Substitutions in a minibinder against a halobacterial SCP2 domain-containing protein

The target was an SCP2 domain-containing protein from Halobacteria: MFGSETWLADTVASANSDDDFSKAAEHFDGSIALEIGEQTVWLKIYRGEIIDTEPYVPQFGATFRLTGNEAAWQQLAAGDMSFSQALYETAIRSSGNKLEANRLRDAIELFVRHLQENTTDSTAEMEVAE

The starting design was a minibinder of 65 residues: GPPPTPEQRFYREYPEYYIYDRLLDIEAALEAGDDEFARAIAARLARKLGVPPAEILDMYREEFQ

Predicted complex (target, then binder):
């Protein structure tokens, strides 16, 4: 389930340990709001590292915001749709600094992959324990 | 104990800067009448800093009373 504190912390740890994510985000200094259905994931990033997260958008806001339903984000995470395709088809909408959003397309795709993998792993672990 | 999370490390380096930003979020929630959300923000901040939630409430009162 999206939005749990443990799930978010595990996803951040996975992304920060991923050299591809760090490289894709290395020149970004700002924050991103990812709105996944009714859930919010806010990320503060400094030179390739996620240094803070919240399950809401802080008062100071975000450099840019990406909004889409859960199915759209799952397609992006699975590689069934690229970030550019998601924007073109309006499956994910962007607001704020669109140049920074485009610069970060690889980092966003990698982050949502980590998000999906941590959600799936939690579900699988629960099913095995039963 | 376990190694600090990226958030714990960042808050140790820049605590006053980021604590104030979170206290503003608490204030905004209280101004909106959303006491439950304000408490959730405070509890999450307390976990990030490794302090009891009452300490966050004291910090909030010092800033905004």
């Amino acid at each position: 389930m999206f939005g749990s504190e443990t799930w978010l912390a595990d996803t951040v740890a996975s992304a920060n340990s991923d050299d591809d994510f760090s490289k894709a985000a290395e020149h970004f200094d700002g924050s991103i709001a990812l709105e996944i259905g009714e859930q919010t994931v806010w990320l503060k990033i400094y030179r390739g590292e996620i240094i803070d997260t919240e399950p809401y958008v802080p008062q100071f806001g975000a450099t840019f915001r990406l909004t889409g339903n859960e199915a759209a984000w799952q397609q992006l995470a699975a590689g069934d749709m690229s970030f550019s395709q998601a924007l073109y088809e309006t499956a994910i909408r962007s607001s704020g600094n669109k140049l920074e959003a485009n610069r970060l397309r690889d980092a966003i795709e990698l982050f949502v992959r980590h998000l999906q993998e941590n959600t799936t792993d939690s579900t699988a672990e629960m099913e095995v324990a039963e | 104990g376990p190694p600090p999370t990226p958030e714990q490390r960042f808050y140790r380096e820049y605590p006053e800067y980021y604590i104030y930003d979170r206290l503003l979020d608490i204030e905004a929630a209280l101004e909106a009448g959303d006491d439950e959300f304000a408490r959730a923000i405070a509890a999450r901040l307390a976990r990030k800093l490794g302090v009891p939630p009452a300490e966050i409430l004291d910090m909030y009162r010092e800033e905004f009373q």

All structures and binding effects were predictions from assessing modelled interfaces, and none was measured.

The first candidate carried D25L and A28T in the binder's second helix. Asp25 had packed against target Tyr56 and Pro58 and hydrogen-bonded to Tyr56 and the Gln59 backbone, while Ala28 rested on Gln59. This binder was predicted to fall far short of the starting design, which remained the reference, the best design so far. It could not be placed reliably on the target. A leucine side chain cannot make aspartate's hydrogen bonds, a plausible cost, although the bulkier threonine may also have contributed.

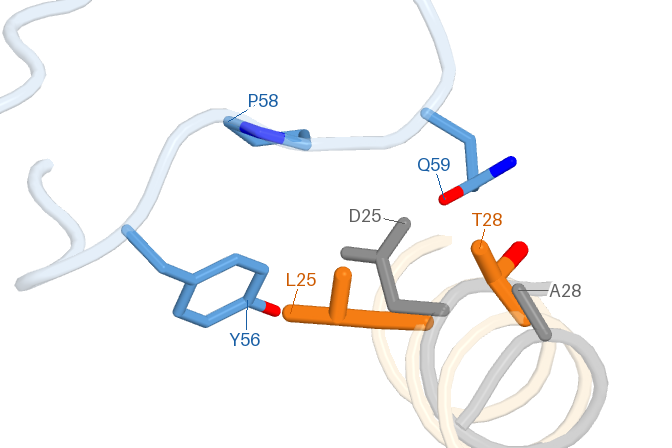
D25L and A28T overlaid on the reference pose, with old side chains gray, new ones orange, and target Tyr56, Pro58 and Gln59 blue. Throughout, dashed lines are the polar contacts of just the one model drawn; a bond that most other predictions lack is treated as absent in the text.

The next candidate combined E7N and F37L. Binder Glu7 had lain against target Asp52 and hydrogen-bonded to Thr53, and binder Phe37 had packed against target Tyr56. The pair was expected to weaken the complex greatly. No dependable pose emerged, so it was only an inference that the smaller side chains no longer reached their partners.

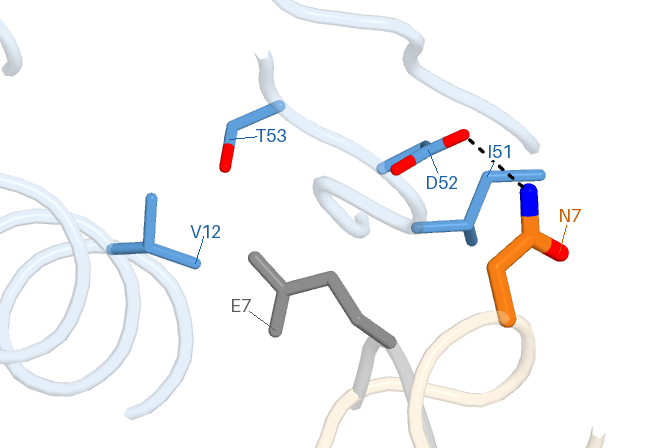
E7N near target Val12, Ile51, Asp52 and Thr53.

Y11F and R47E changed binder Tyr11, which hydrogen-bonded to target Asp52, and binder Arg47, which formed a salt bridge with target Glu5. Computed binding came out weaker than for the reference. The docking was uncertain, but removing the hydroxyl and putting an acid near Glu5 could each have been unfavorable.

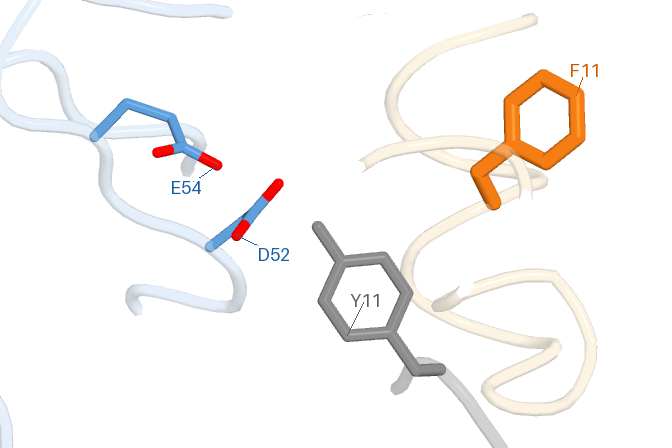
Y11F overlaid on the reference pose, with target Asp52 and Glu54.

L24A and R44W came next. Binder Leu24 had packed against target Phe60. Binder Arg44 had formed salt bridges with target Glu5 and Glu54, hydrogen-bonded to the side chain and backbone of Thr53, and lain along Glu54 and Pro55. Built into the reference, the substitutions sharply loosened predicted binding. The model settled on no trustworthy arrangement. Tryptophan probably could not replace arginine's polar network, and alanine offered Phe60 less surface.

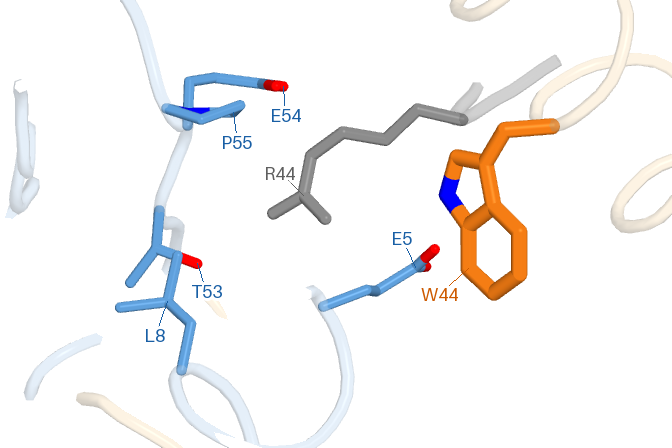
R44W overlaid on the reference pose, with target Glu5, Thr53, Glu54 and Pro55.

Another candidate paired E7K with R47N, replacing the glutamate beside target Asp52 and Thr53 and the arginine that met target Glu5. Relative to the reference, its modelled affinity was lowered. Binder Lys7 packed against target Ile51 and hydrogen-bonded to its backbone, whereas Asn47 found no lasting partner. Losing the Glu5 salt bridge would fit both this result and that of R47E, although neither substitution was tested alone.

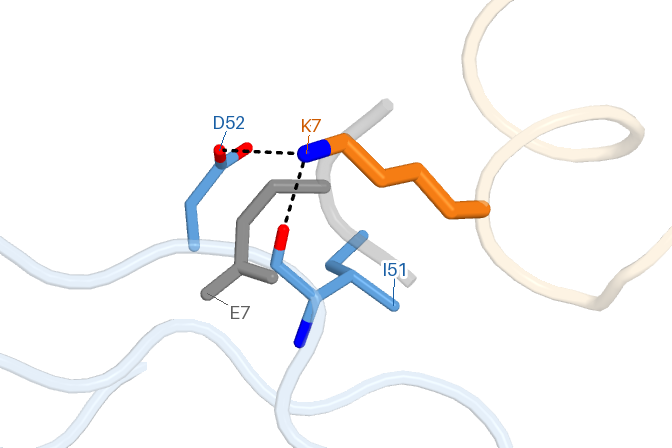
E7K with target Ile51 and Asp52, the reference binder overlaid on the new pose.

P6K and K48R altered binder Pro6, which only grazed the target around Val12, Asn16 and Glu49 to Ile51, and binder Lys48, which formed salt bridges with target Asp52 and Glu54 and hydrogen-bonded to the Thr53 backbone. This binder underperformed the reference in the prediction. Its pose was too uncertain to explain why. Arginine kept the charge at position 48, so any cost there presumably came from its shape.

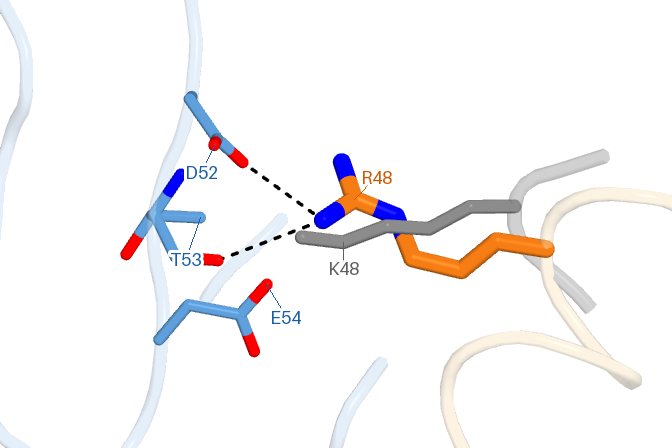
K48R beside target Asp52, Thr53 and Glu54.

R22E and R44D turned two binder arginines into acids. Arg22 had formed salt bridges with target Asp52 and Glu54 and touched Pro58, while Arg44 held target Glu5 and the stretch from Thr53 to Pro55. The complex was expected to be much weaker. No reliable placement was found, and repulsion from the target's own carboxylates seemed a likely contributor.

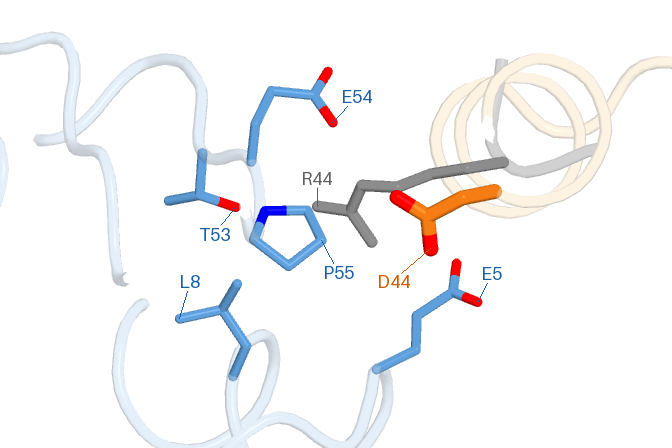
R44D overlaid on the reference pose, with target Glu5, Thr53, Glu54 and Pro55.

R22E was then combined with R44A, replacing the same two partners of target Glu54. Predicted binding came out far weaker than for the reference, again without a credible pose. A neutral residue at position 44 brought no rescue, which suggested that the missing arginine contacts, the acid at position 22, or both were enough to do the damage.

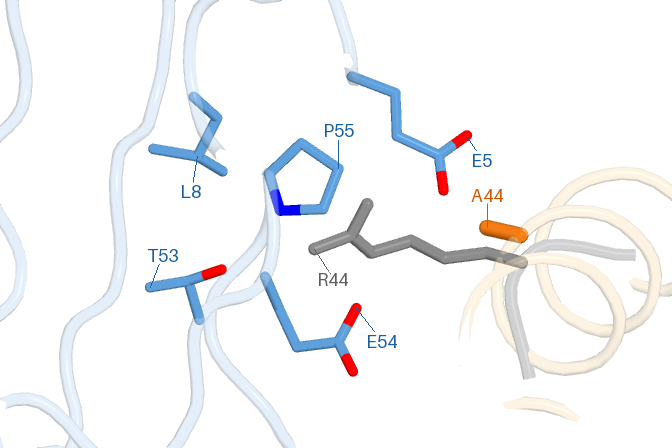
R44A overlaid on the reference pose, with target Glu5, Thr53, Glu54 and Pro55.

R22P and R44P put prolines in place of those arginines, which between them had engaged target Glu5, Asp52 and Glu54. Introduced into the reference, they greatly loosened modelled binding. The binder's position was unresolved. No acid had been added this time, so lost arginine contacts were the simplest explanation common to these candidates, though proline may also have distorted the second and third helices.

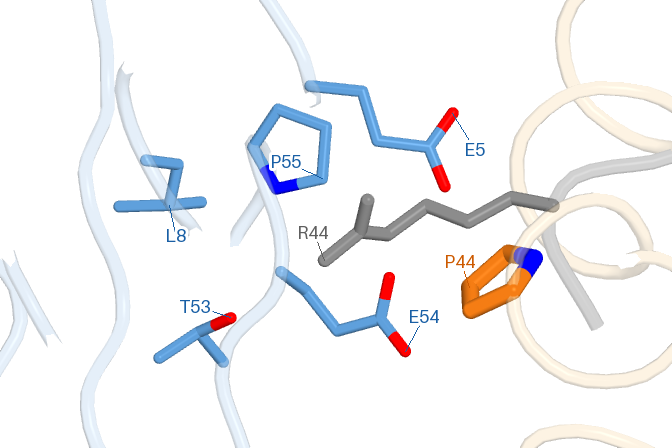
R44P overlaid on the reference pose, with target Glu5, Thr53, Glu54 and Pro55.

E7Q and Y18F changed binder Glu7, which contacted target Asp52 and Thr53, and binder Tyr18, which only brushed Asp52. Predicted affinity was raised, and this candidate became the reference. Binder Gln7 packed against target Ile51 and hydrogen-bonded to Asp52, while Phe18 stayed at the margin. Exchanging a carboxylate for an amide of the same length probably turned a repulsion into a hydrogen bond, but a contribution from Y18F could not be excluded.

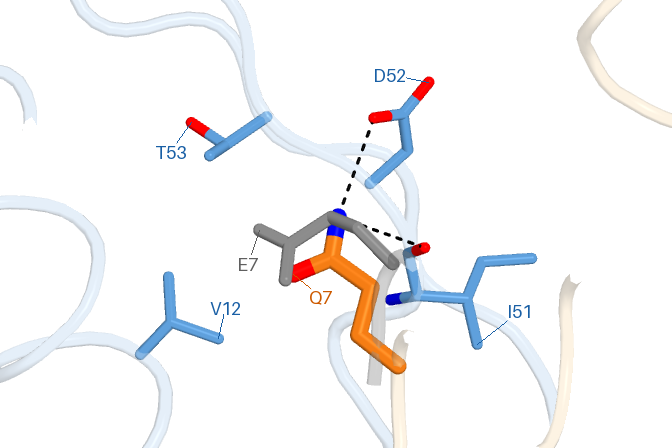
E7Q near target Val12, Ile51, Asp52 and Thr53.

On that background came P6A and L24V. Binder Pro6 had scarcely reached target Glu49, and binder Leu24 had leaned on target Phe60. This binder was predicted to outbind the reference, and both substitutions were kept. Ala6 now sat against target Glu49, Val24 touched target Gln59 as well as Phe60, and binder Tyr20 also came onto Phe60. The smaller residues may have let the helices settle closer, though their individual shares were unknown.

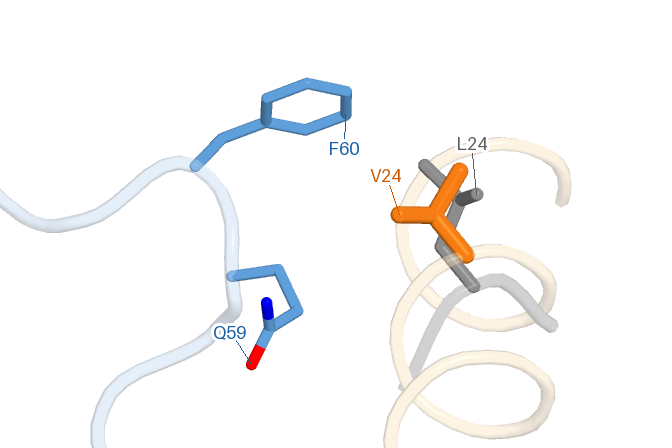
L24V beside target Gln59 and Phe60.

D21R and R22H changed neighbors in the binder's second helix. Asp21 had rested against target Phe60, while Arg22 formed salt bridges with target Asp52 and Glu54 and packed against Glu54 and Pro58. The pair was expected to strengthen the complex greatly, and it was carried forward. Arg21 took over both salt bridges, hydrogen-bonded to target Tyr56, and packed among Trp42, Glu54, Pro58 and Phe60. His22 hydrogen-bonded to target Glu54. Elsewhere, binder Gln7 now bonded to both target Asp52 and the Ile51 backbone, and binder Phe10 reached target Tyr46. Position 21 seemed the better place for arginine, which could there lie against aromatic rings while delivering its charge to the acids. Removing Asp21 from an acidic neighborhood may have helped too.

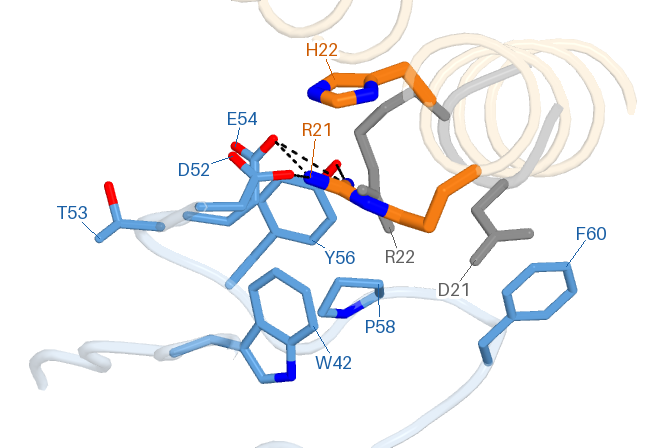
D21R and R22H among target Trp42, Asp52, Glu54, Tyr56, Pro58 and Phe60.

In the binder's first helix, R9M and F10R replaced Arg9, the salt-bridge partner of target Glu49, and Phe10, which lay on target Tyr46 and Ile51. Computed binding came out far weaker than for the new reference. The binder shifted, with the backbone of both new residues hydrogen-bonding to target Lys44 and Met9 landing on target Phe60. Binder Ala6 lost target Glu49, and binder Gln7 lost target Ile51. The original salt bridge and aromatic packing had probably held this helix in register.

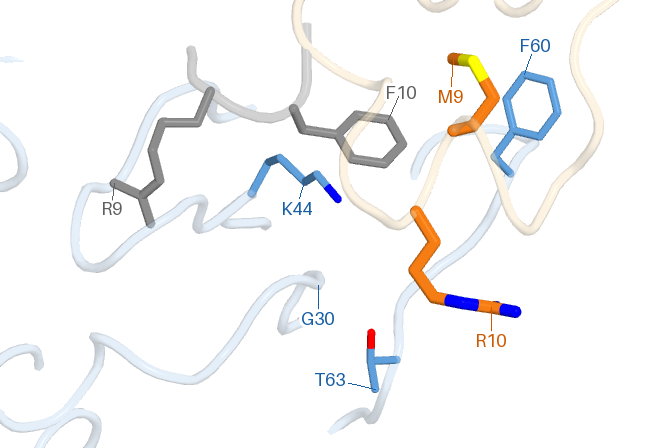
R9M and F10R with target Gly30, Lys44, Phe60 and Thr63, the reference binder overlaid on the new pose.

Q7S shortened the binder glutamine that engaged target Ile51 and Asp52, and D25E lengthened the aspartate that engaged target Tyr56, Pro58 and Gln59. Placed in the reference, they loosened predicted binding by a wide margin. Ser7 kept only the bond to the Ile51 backbone. Glu25 still packed against the target loop and bonded to the Gln59 backbone, but no longer hydrogen-bonded to Tyr56. Binder Arg21 also lost its bond to Tyr56, and binder Val24 came off target Phe60. Serine was probably too short for its site, and glutamate may have been too long for the loop.

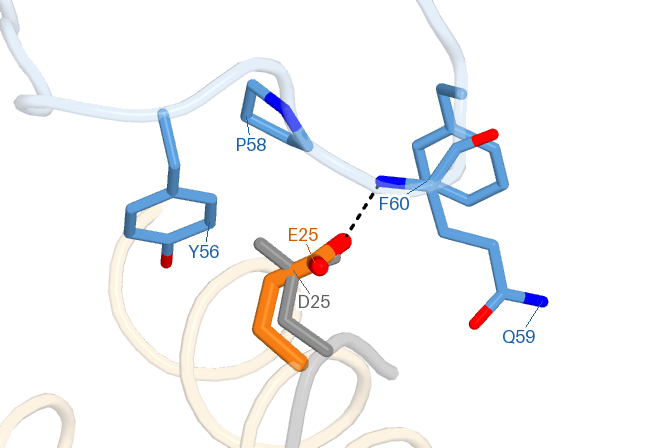
D25E beside target Tyr56, Pro58, Gln59 and Phe60.

F18V and H22R replaced binder Phe18, which by then packed against target Asp52, and binder His22, which bonded to target Glu54. Relative to the reference, modelled affinity was greatly lowered. Val18 made no persistent contact, while Arg22 regained its salt bridges to Asp52 and Glu54. Binder Tyr11 and Arg44 gained hydrogen bonds to target Asp52 and Thr53, respectively. However, binder Gln7 lost its bond to the target Ile51 backbone, and target Tyr46 lost its packing with binder Phe10 and its hydrogen bond with binder Tyr14. The added salt bridges apparently did not repay a poorer fit around the first helix.

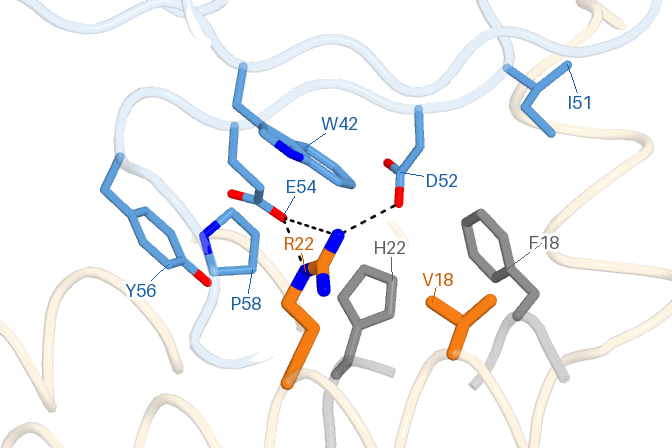
F18V and H22R near target Trp42, Ile51, Asp52, Glu54, Tyr56 and Pro58.

Q7E and F37L changed the binder glutamine that hydrogen-bonded to target Ile51 and Asp52 and the phenylalanine that packed against target Tyr56. This binder was predicted to trail the reference by a long way. Glu7 still touched Ile51 but lost both hydrogen bonds and put its negative charge close to Asp52, and Leu37 had no stable contact. Packing was also lost between binder Tyr14 and target Tyr46, and between binder Arg44 and target Glu54. Repulsion and the missing ring probably both mattered, but they could not be separated.

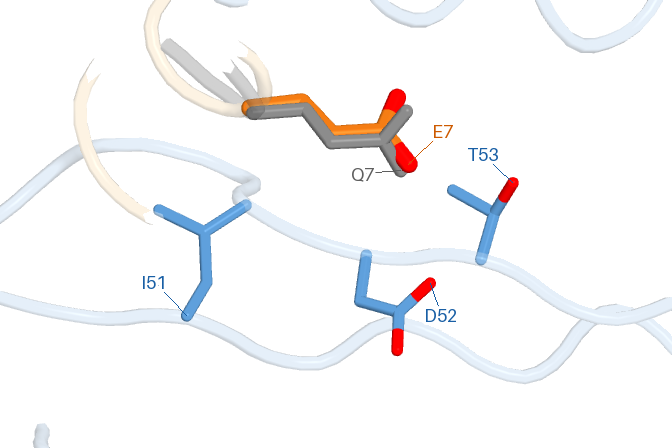
Q7E beside target Ile51, Asp52 and Thr53.

The best design overall carried P6A, E7Q, Y18F, D21R, R22H and L24V. Its interface was modelled with confidence, and it was predicted to bind far better than the starting design.

Its sequence was: GPPPTAQQRFYREYPEYFIYRHLVDIEAALEAGDDEFARAIAARLARKLGVPPAEILDMYREEFQ

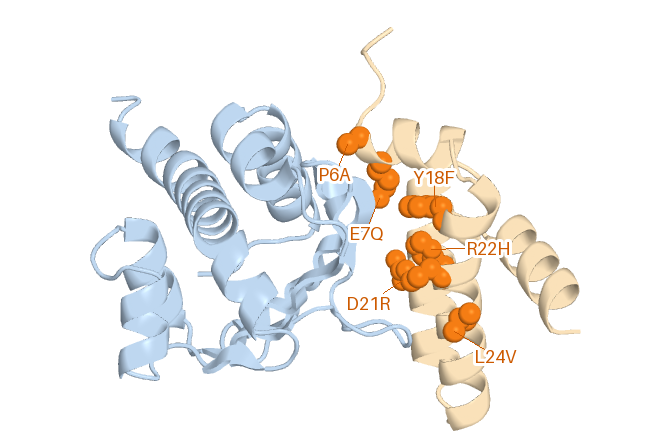
The whole final complex, with the target pale blue, the binder pale orange, and side chains that differ from the start as orange spheres.

The predictions favored a binder that met the target's acidic strand with well-placed positive charge and covered the neighboring aromatic residues. Binder Arg21, Arg44 and Lys48 surrounded target Asp52 and Glu54, supported by a hydrogen bond from His22, while binder Arg9 and Arg47 paired with target Glu49 and Glu5. Position 7 did best with glutamine, neutral and long enough to reach target Ile51 and Asp52. Against the target loop from Tyr56 to Phe60, the favored binder had a short hydrogen-bonding Asp25, compact Val24 and Ala28, and packing from Tyr20, Phe37 and Ile41. A small Ala6 and aromatic residues at positions 10, 14 and 18 completed its surface.

The predictions disfavored candidates that put acids opposite the target's carboxylates, gave up Arg44 or Arg47, placed prolines at positions 22 and 44, removed the rings at 10, 18 or 37, or replaced Asp25. Extra salt bridges did not guarantee a gain. Because every substitution was tested with a partner, these preferences were firmer for the pairs than for any single residue.